Side-chain variants of a minibinder against Sm protein F

The starting design is a 79-residue helical minibinder that sits across the strands and adjoining loops of Sm protein F from Microsporidia. All structures and binding changes described here are computed by modelling each variant's interface, and none is measured.

Target sequence: MDGSCDKKPARENPKQFLQRMKNRSVRVALKWGQVYEGTLVASDNYFNILLDECTEREGEASVKIGEVSIRCNNIKRICEV

Starting design: NNLFPGESEREQMERYVRNMLQLVRDFGATMVEAAYEYLARKVGVEIAKEVVRLVVERYPKALRAEPDIQAFLERVLAQ

Predicted complex (target, then binder):
Amino acid sequence: MDGSCDKKPARENPKQFLQRMKNRSVRVALKWGQVYEGTLVASDNYFNILLDECTEREGEASVKIGEVSIRCNNIKRICEV
Amino acid sequence: NNLFPGESEREQMERYVRNMLQLVRDFGATMVEAAYEYLARKVGVEIAKEVVRLVVERYPKALRAEPDIQAFLERVLAQ
Repeated sequence: MDGSCDKKPARENPKQFLQRMKNRSVRVALKWGQVYEGTLVASDNYFNILLDECTEREGEASVKIGEVSIRCNNIKRICEV
Repeated sequence: NNLFPGESEREQMERYVRNMLQLVRDFGATMVEAAYEYLARKVGVEIAKEVVRLVVERYPKALRAEPDIQAFLERVLAQ
């Protein structure tokens, strides 16, 4: 999992990124095309994450989904918003 | 609190139960504990405990597969 985006030049490991972003907004792009934006609520030692207040975007569709849990292996990119 | 306008209290409770059940099935005790603590802060301990009670009541097979999670949820209900 890579925590970098165009607007974040500093390098940090995934654990440091998730600790820093707890209770803050993140954007999570899945390998399968969905993009979630929401508040990072929790993570575990496997870097799975729990978001809330999420919207899901796929193509032109955008849906409010509330809480979503995402396995690390599905994440293509995660960055701060 | 009204992320889903038009959602009844029943529909909201069912959404919370579904979300927690997904964590029970797909994640481990650490994630379930964090989700419970978050839910309790967000909607209050009484509502969060009711969600736990419904998960335990309705999905005993899922919990038997996850003894650490089952033990945590039973501790929540015992408080």

From the binder's first helix, N19 rests against target E67, Q22 hydrogen-bonds to target S69, and D26 makes a backbone hydrogen bond with target R71. In the following loop, F27 lies against target N48, S69, I70 and R71. The second helix sets T30 and M31 near target D44, and Y38 and K42 beside target D52. Near the binder's N terminus, L3 and F4 cover target K64 to G66. Each mutant is made from the best design so far, called the current lead.

The first mutant, F4Q, puts a polar amide in place of the loop phenylalanine that lies on target I65 and G66. The binder is predicted to perform like the starting design, which remains the current lead. Glutamine only grazes those two residues, while binder N19 switches from packing against target E67 to hydrogen-bonding with it. Either the ring contributes little or the new bond offsets its loss.

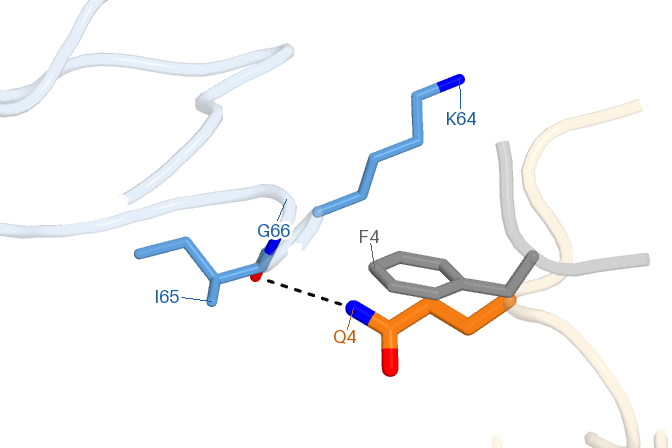
F4Q beside target K64, I65 and G66, with the old side chain in gray, the new one in orange and target residues in blue. Each close-up shows one of several predicted models, with close polar atoms joined by dashes; the discussion ignores those that don't recur across predictions.

Y38E replaces a second-helix tyrosine that touches target V41 and D52 and hydrogen-bonds to the latter. Predicted binding after this edit is reduced, and tyrosine stays. Glutamate still reaches V41, but the hydrogen bond is gone and its carboxylate lies close to that of D52. Repulsion between the two acids is the likely cost.

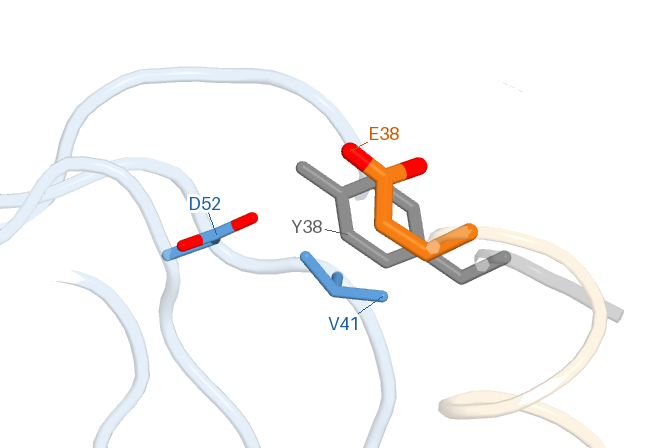
Y38E with target V41 and D52.

One turn along, K42R exchanges the lysine that forms a salt bridge with target D52 for arginine. The edit weakens modelled affinity and is set aside. Arginine makes the same bridge, so the contacts do not explain the loss, although its broader charged group may fit the site less comfortably.

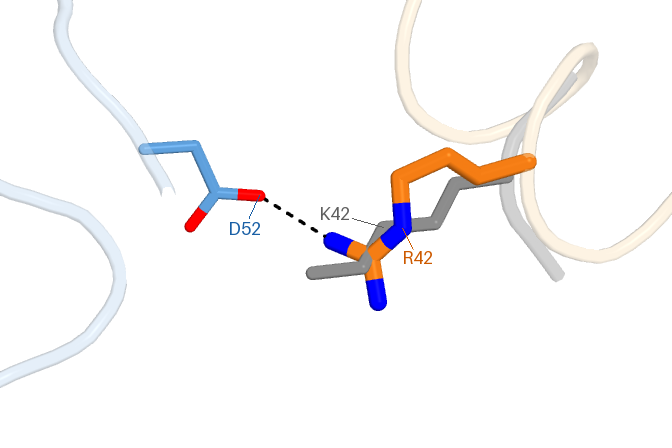
K42R with target D52.

N19Y places an aromatic ring on the first helix, where asparagine rests against target E67. As far as predicted binding goes, the edit is severely detrimental. Tyrosine keeps that contact, binder R15 gains a salt bridge with target E67, and binder M31 reaches target L50. These gains do not account for the decline; possibly the bulky ring disturbs how the helix sits.

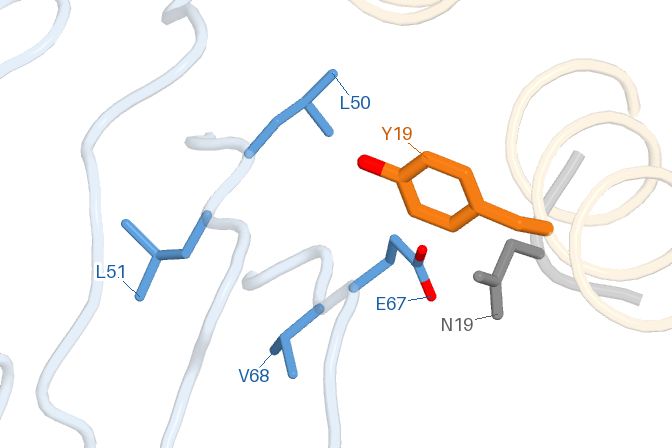
N19Y with target L50, L51, E67 and V68.

K61E reverses a charge on the fourth helix, at a lysine with no lasting target contact. In the model, this mutant matches the current lead and is not carried forward. Glutamate makes no stable contact either, which probably explains why the sign of the charge matters so little.

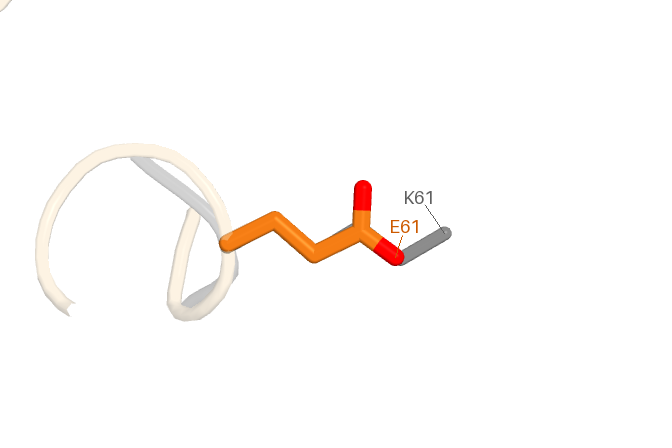
K61E, with no target residue near enough to be drawn.

N19R returns to the asparagine beside target E67, this time with a long, positive side chain. Computed binding after the edit is greatly reduced. Arginine packs against E67, forms a salt bridge with it and hydrogen-bonds to its backbone, but binder F4 loses its hold on target I65 and G66. Taken with N19Y, this suggests that a large residue here unsettles the wider interface, however attractive its local chemistry. Asparagine stays.

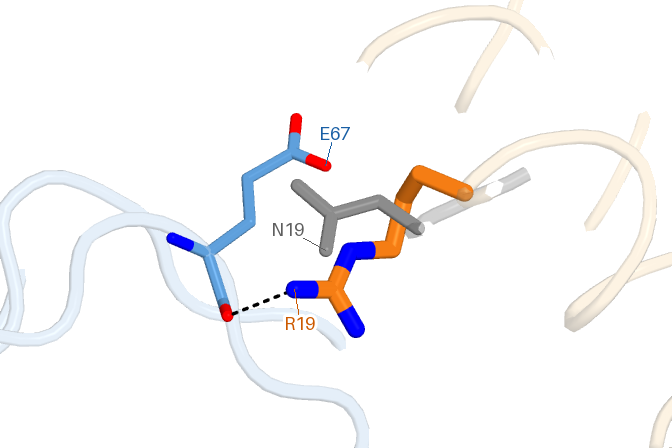
N19R with target E67.

M31H alters the second-helix methionine that nestles among target S43, D44, N48 and I49. The edit sharply weakens predicted affinity and is dropped. The model cannot place this mutant reliably, so no new contacts can be described. A rigid, polar ring is probably a poor substitute for a flexible, nonpolar chain that can follow the surface of the strands.

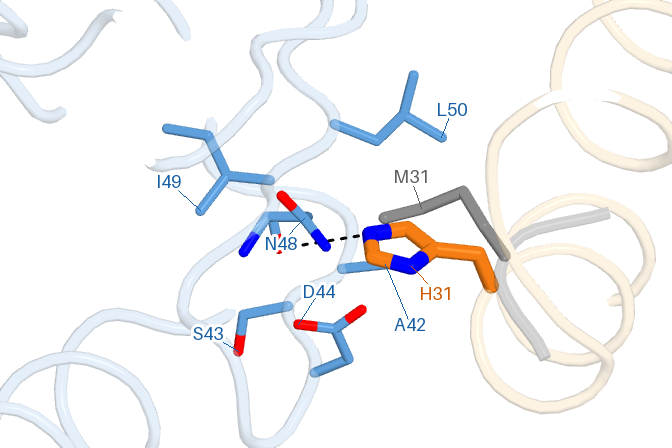
M31H with target A42, S43, D44, N48, I49 and L50.

Q22K substitutes lysine for the first-helix glutamine that hydrogen-bonds to target S69. For predicted binding the edit is beneficial, and this mutant becomes the current lead. Lysine keeps a hydrogen bond to S69 and adds one to that residue's backbone. The extra bond may help, but so may the longer nonpolar stem or the removal of the amide, and this comparison cannot separate them.

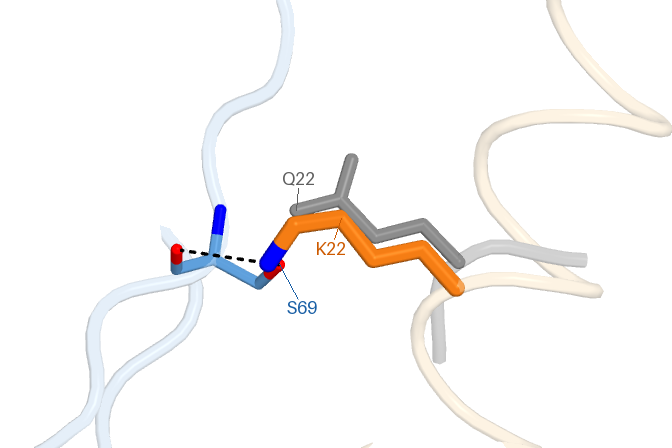
Q22K with target S69.

A34T enlarges a second-helix alanine that only brushes target A42. The modelled binder probably underperforms the current lead, so alanine is retained. Threonine makes fuller contact with target A42. If the loss is real, its branched side chain may crowd the strand or suit the helix less well than alanine does.

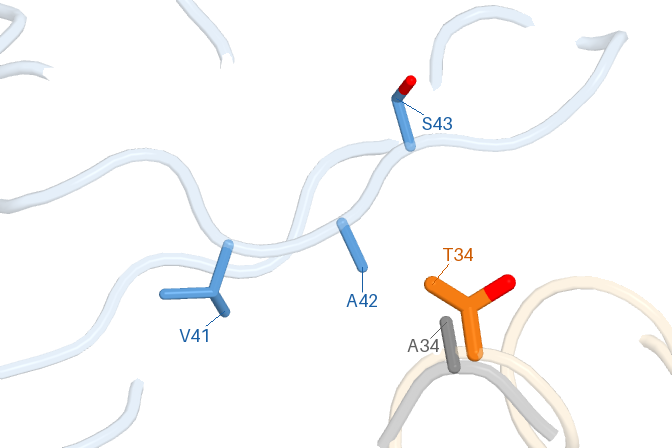
A34T with target V41, A42 and S43.

M31S shortens the methionine, which in the current lead touches target A42 as well as S43, D44, N48 and I49. Predicted binding falls steeply, and methionine stays. As with histidine, the model finds no dependable placement for the binder. Serine is presumably too small and polar to cover this patch, and the two results together point to M31 as an anchor.

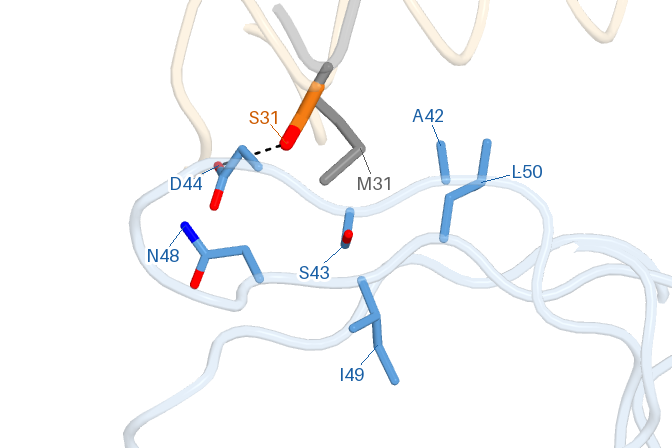
M31S with target A42, S43, D44, N48, I49 and L50.

Y38H puts a smaller ring in place of the tyrosine that contacts target V41 and hydrogen-bonds to target D52. The edit improves computed affinity and joins Q22K in the current lead. Histidine packs against both residues and keeps the hydrogen bond, so the contacts alone do not explain the gain. A ring that can donate a hydrogen bond seems to suit this site better than an acid, and the more compact ring may do so with better geometry.

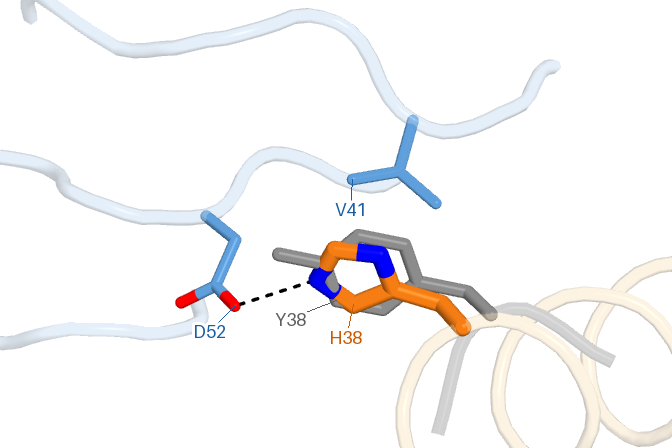
Y38H with target V41 and D52.

F4L+A29K+E33Q changes the loop phenylalanine on target I65 and G66, along with two second-helix residues that have no regular target contact. For modelled binding the combination is beneficial, and all three edits pass into the current lead. Leucine lies against target K64 and I65, binder P5 also settles on K64, and binder N19 loses its packing with target E67. Binder K29 and Q33 remain out of steady contact. The reseated loop may help, as may a more positive helix near an acidic target surface, but no single edit can be credited.

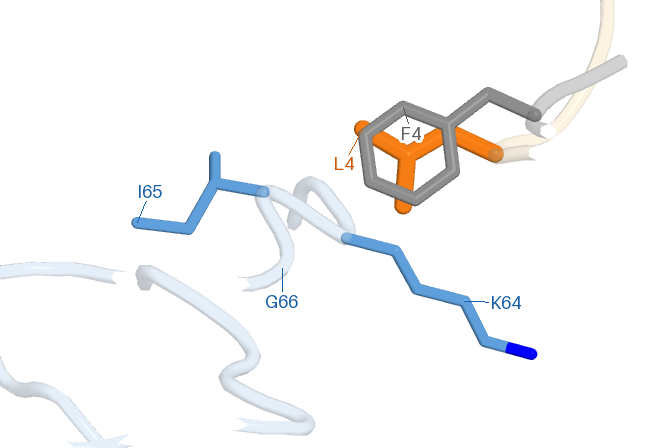
F4L with target K64, I65 and G66.

T30S removes a methyl group from a threonine early in the second helix, which now only skims target S43 and D44. The mutant is expected to bind like the current lead, which is left unchanged. Serine retains just a glancing contact with D44, suggesting that the methyl group does little for the interface.

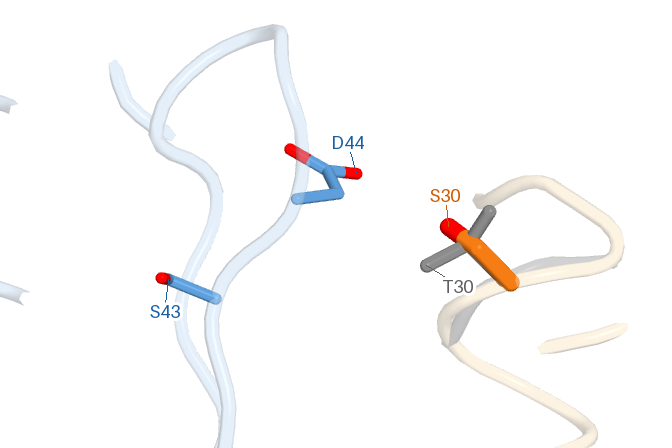
T30S with target S43 and D44.

P5T replaces the loop proline that rests on target K64. Predicted binding after the edit is essentially unchanged, and proline stays. Threonine has no persistent contact with the target, so the packing at this position appears dispensable.

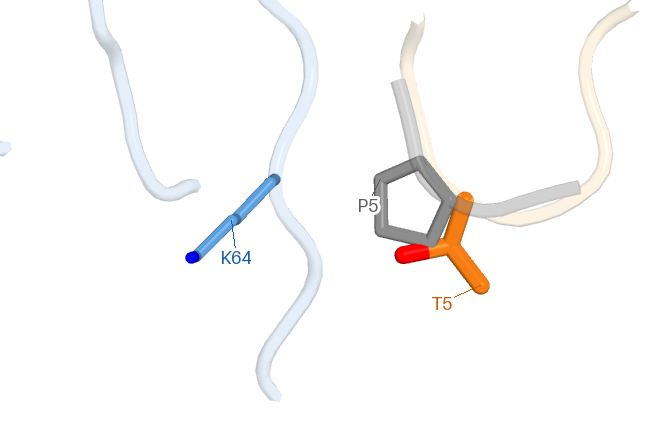
P5T with target K64.

T30P puts proline in place of the threonine that lightly touches target S43 and D44. The edit leaves modelled affinity about as it is and is not adopted. Proline makes no lasting target contact. It often disrupts helices, but is probably tolerated here because it falls near the start of one, where its missing backbone NH matters least.

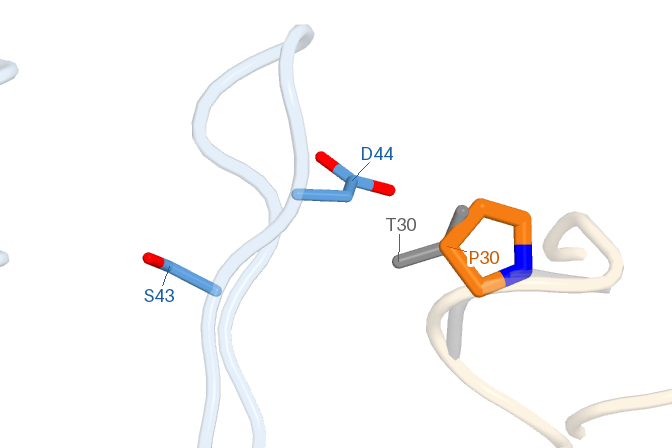
T30P with target S43 and D44.

V45K introduces a charge on the third helix, at a valine that does not engage the target. As far as computed binding goes, the edit is neutral, and the current lead stands. Lysine finds no steady partner on the target, consistent with a position outside the interface.

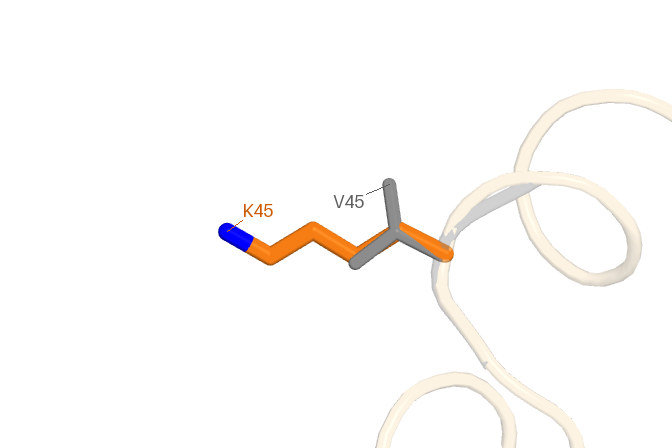
V45K, with no target residue near enough to be drawn.

K22I swaps the lysine that makes hydrogen bonds with target S69 for a branched hydrocarbon. The binder is predicted to perform on a par with the current lead, which keeps its lysine. Isoleucine only brushes S69, while binder M31 gains contact with target L50 and loses it with target N48. The hydrogen bonds therefore seem not to be essential. The nonpolar carbons common to lysine and isoleucine may be what suits this position, or the repacking of M31 may compensate.

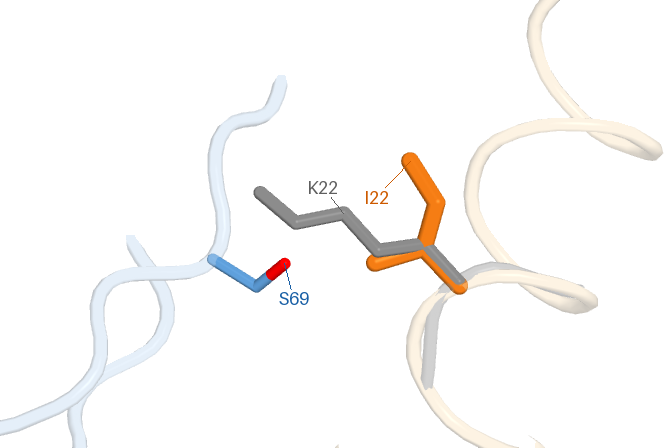
K22I with target S69.

L4F+R15D+Y16A restores phenylalanine where leucine lies on target K64 and I65, and alters two first-helix residues. Of these, R15 grazes target I65, G66 and E67, while Y16 has no stable target contact. Predicted binding after the three edits is reduced, and none is kept. The new residues all lack steady contact with the target, and binder P5 leaves target K64, although binder N19 and M31 gain packing on target E67 and L50, respectively. Release of the loop or an acid brought toward E67 could be responsible, but the edits cannot be judged separately.

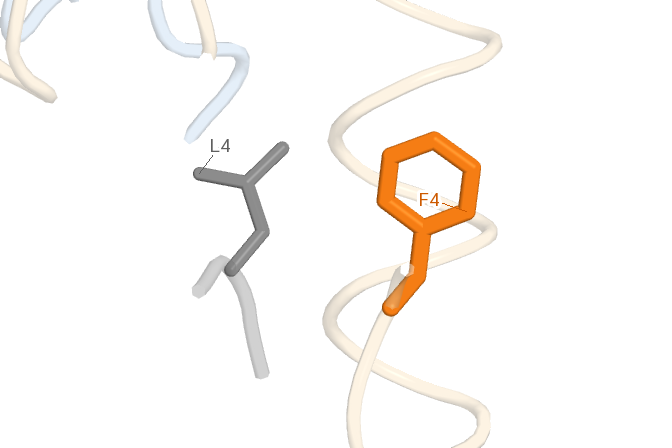
L4F, with the old binder laid onto the new pose and no target residue near enough to be drawn.

The best design of the series carries F4L+Q22K+A29K+E33Q+Y38H. It is predicted to bind far better than the starting design, and its interface is modelled with confidence.

Final design: NNLLPGESEREQMERYVRNMLKLVRDFGKTMVQAAYEHLARKVGVEIAKEVVRLVVERYPKALRAEPDIQAFLERVLAQ

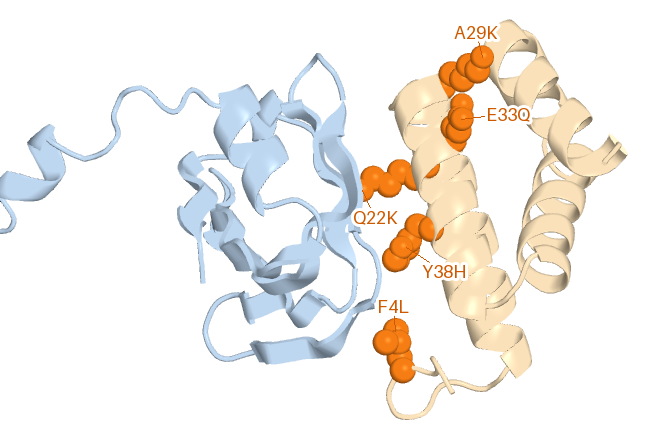
The whole final complex, with the target in pale blue, the binder in pale orange and the side chains that differ from the start as orange spheres.

Against this target, the predictions favor a flexible, nonpolar methionine at binder position 31, spread over target A42, S43, D44, N48 and I49. Beside it, the packing of binder F27 and the backbone hydrogen bond between binder D26 and target R71 are present at both start and finish, though no mutant tests them. Target D52 is best served by a hydrogen-bonding ring at binder position 38, histidine ahead of tyrosine, and by lysine at position 42, which in the final design also forms a salt bridge with target E67. Opposite target S69, lysine is preferred to glutamine at binder position 22, and isoleucine does about as well as lysine. Leucine at binder position 4, lying on target K64 and I65, is favored as part of a set with binder K29 and Q33.

The largest predicted losses come from histidine or serine at binder position 31 and from bulky tyrosine or arginine at position 19, even when these last two bring new contacts. The predictions also disfavor an acid at position 38, arginine at position 42, the combination L4F+R15D+Y16A and probably threonine in place of the small alanine at position 34. Binder positions 5, 30, 45 and 61 accept the substitutions tried with little change in predicted binding.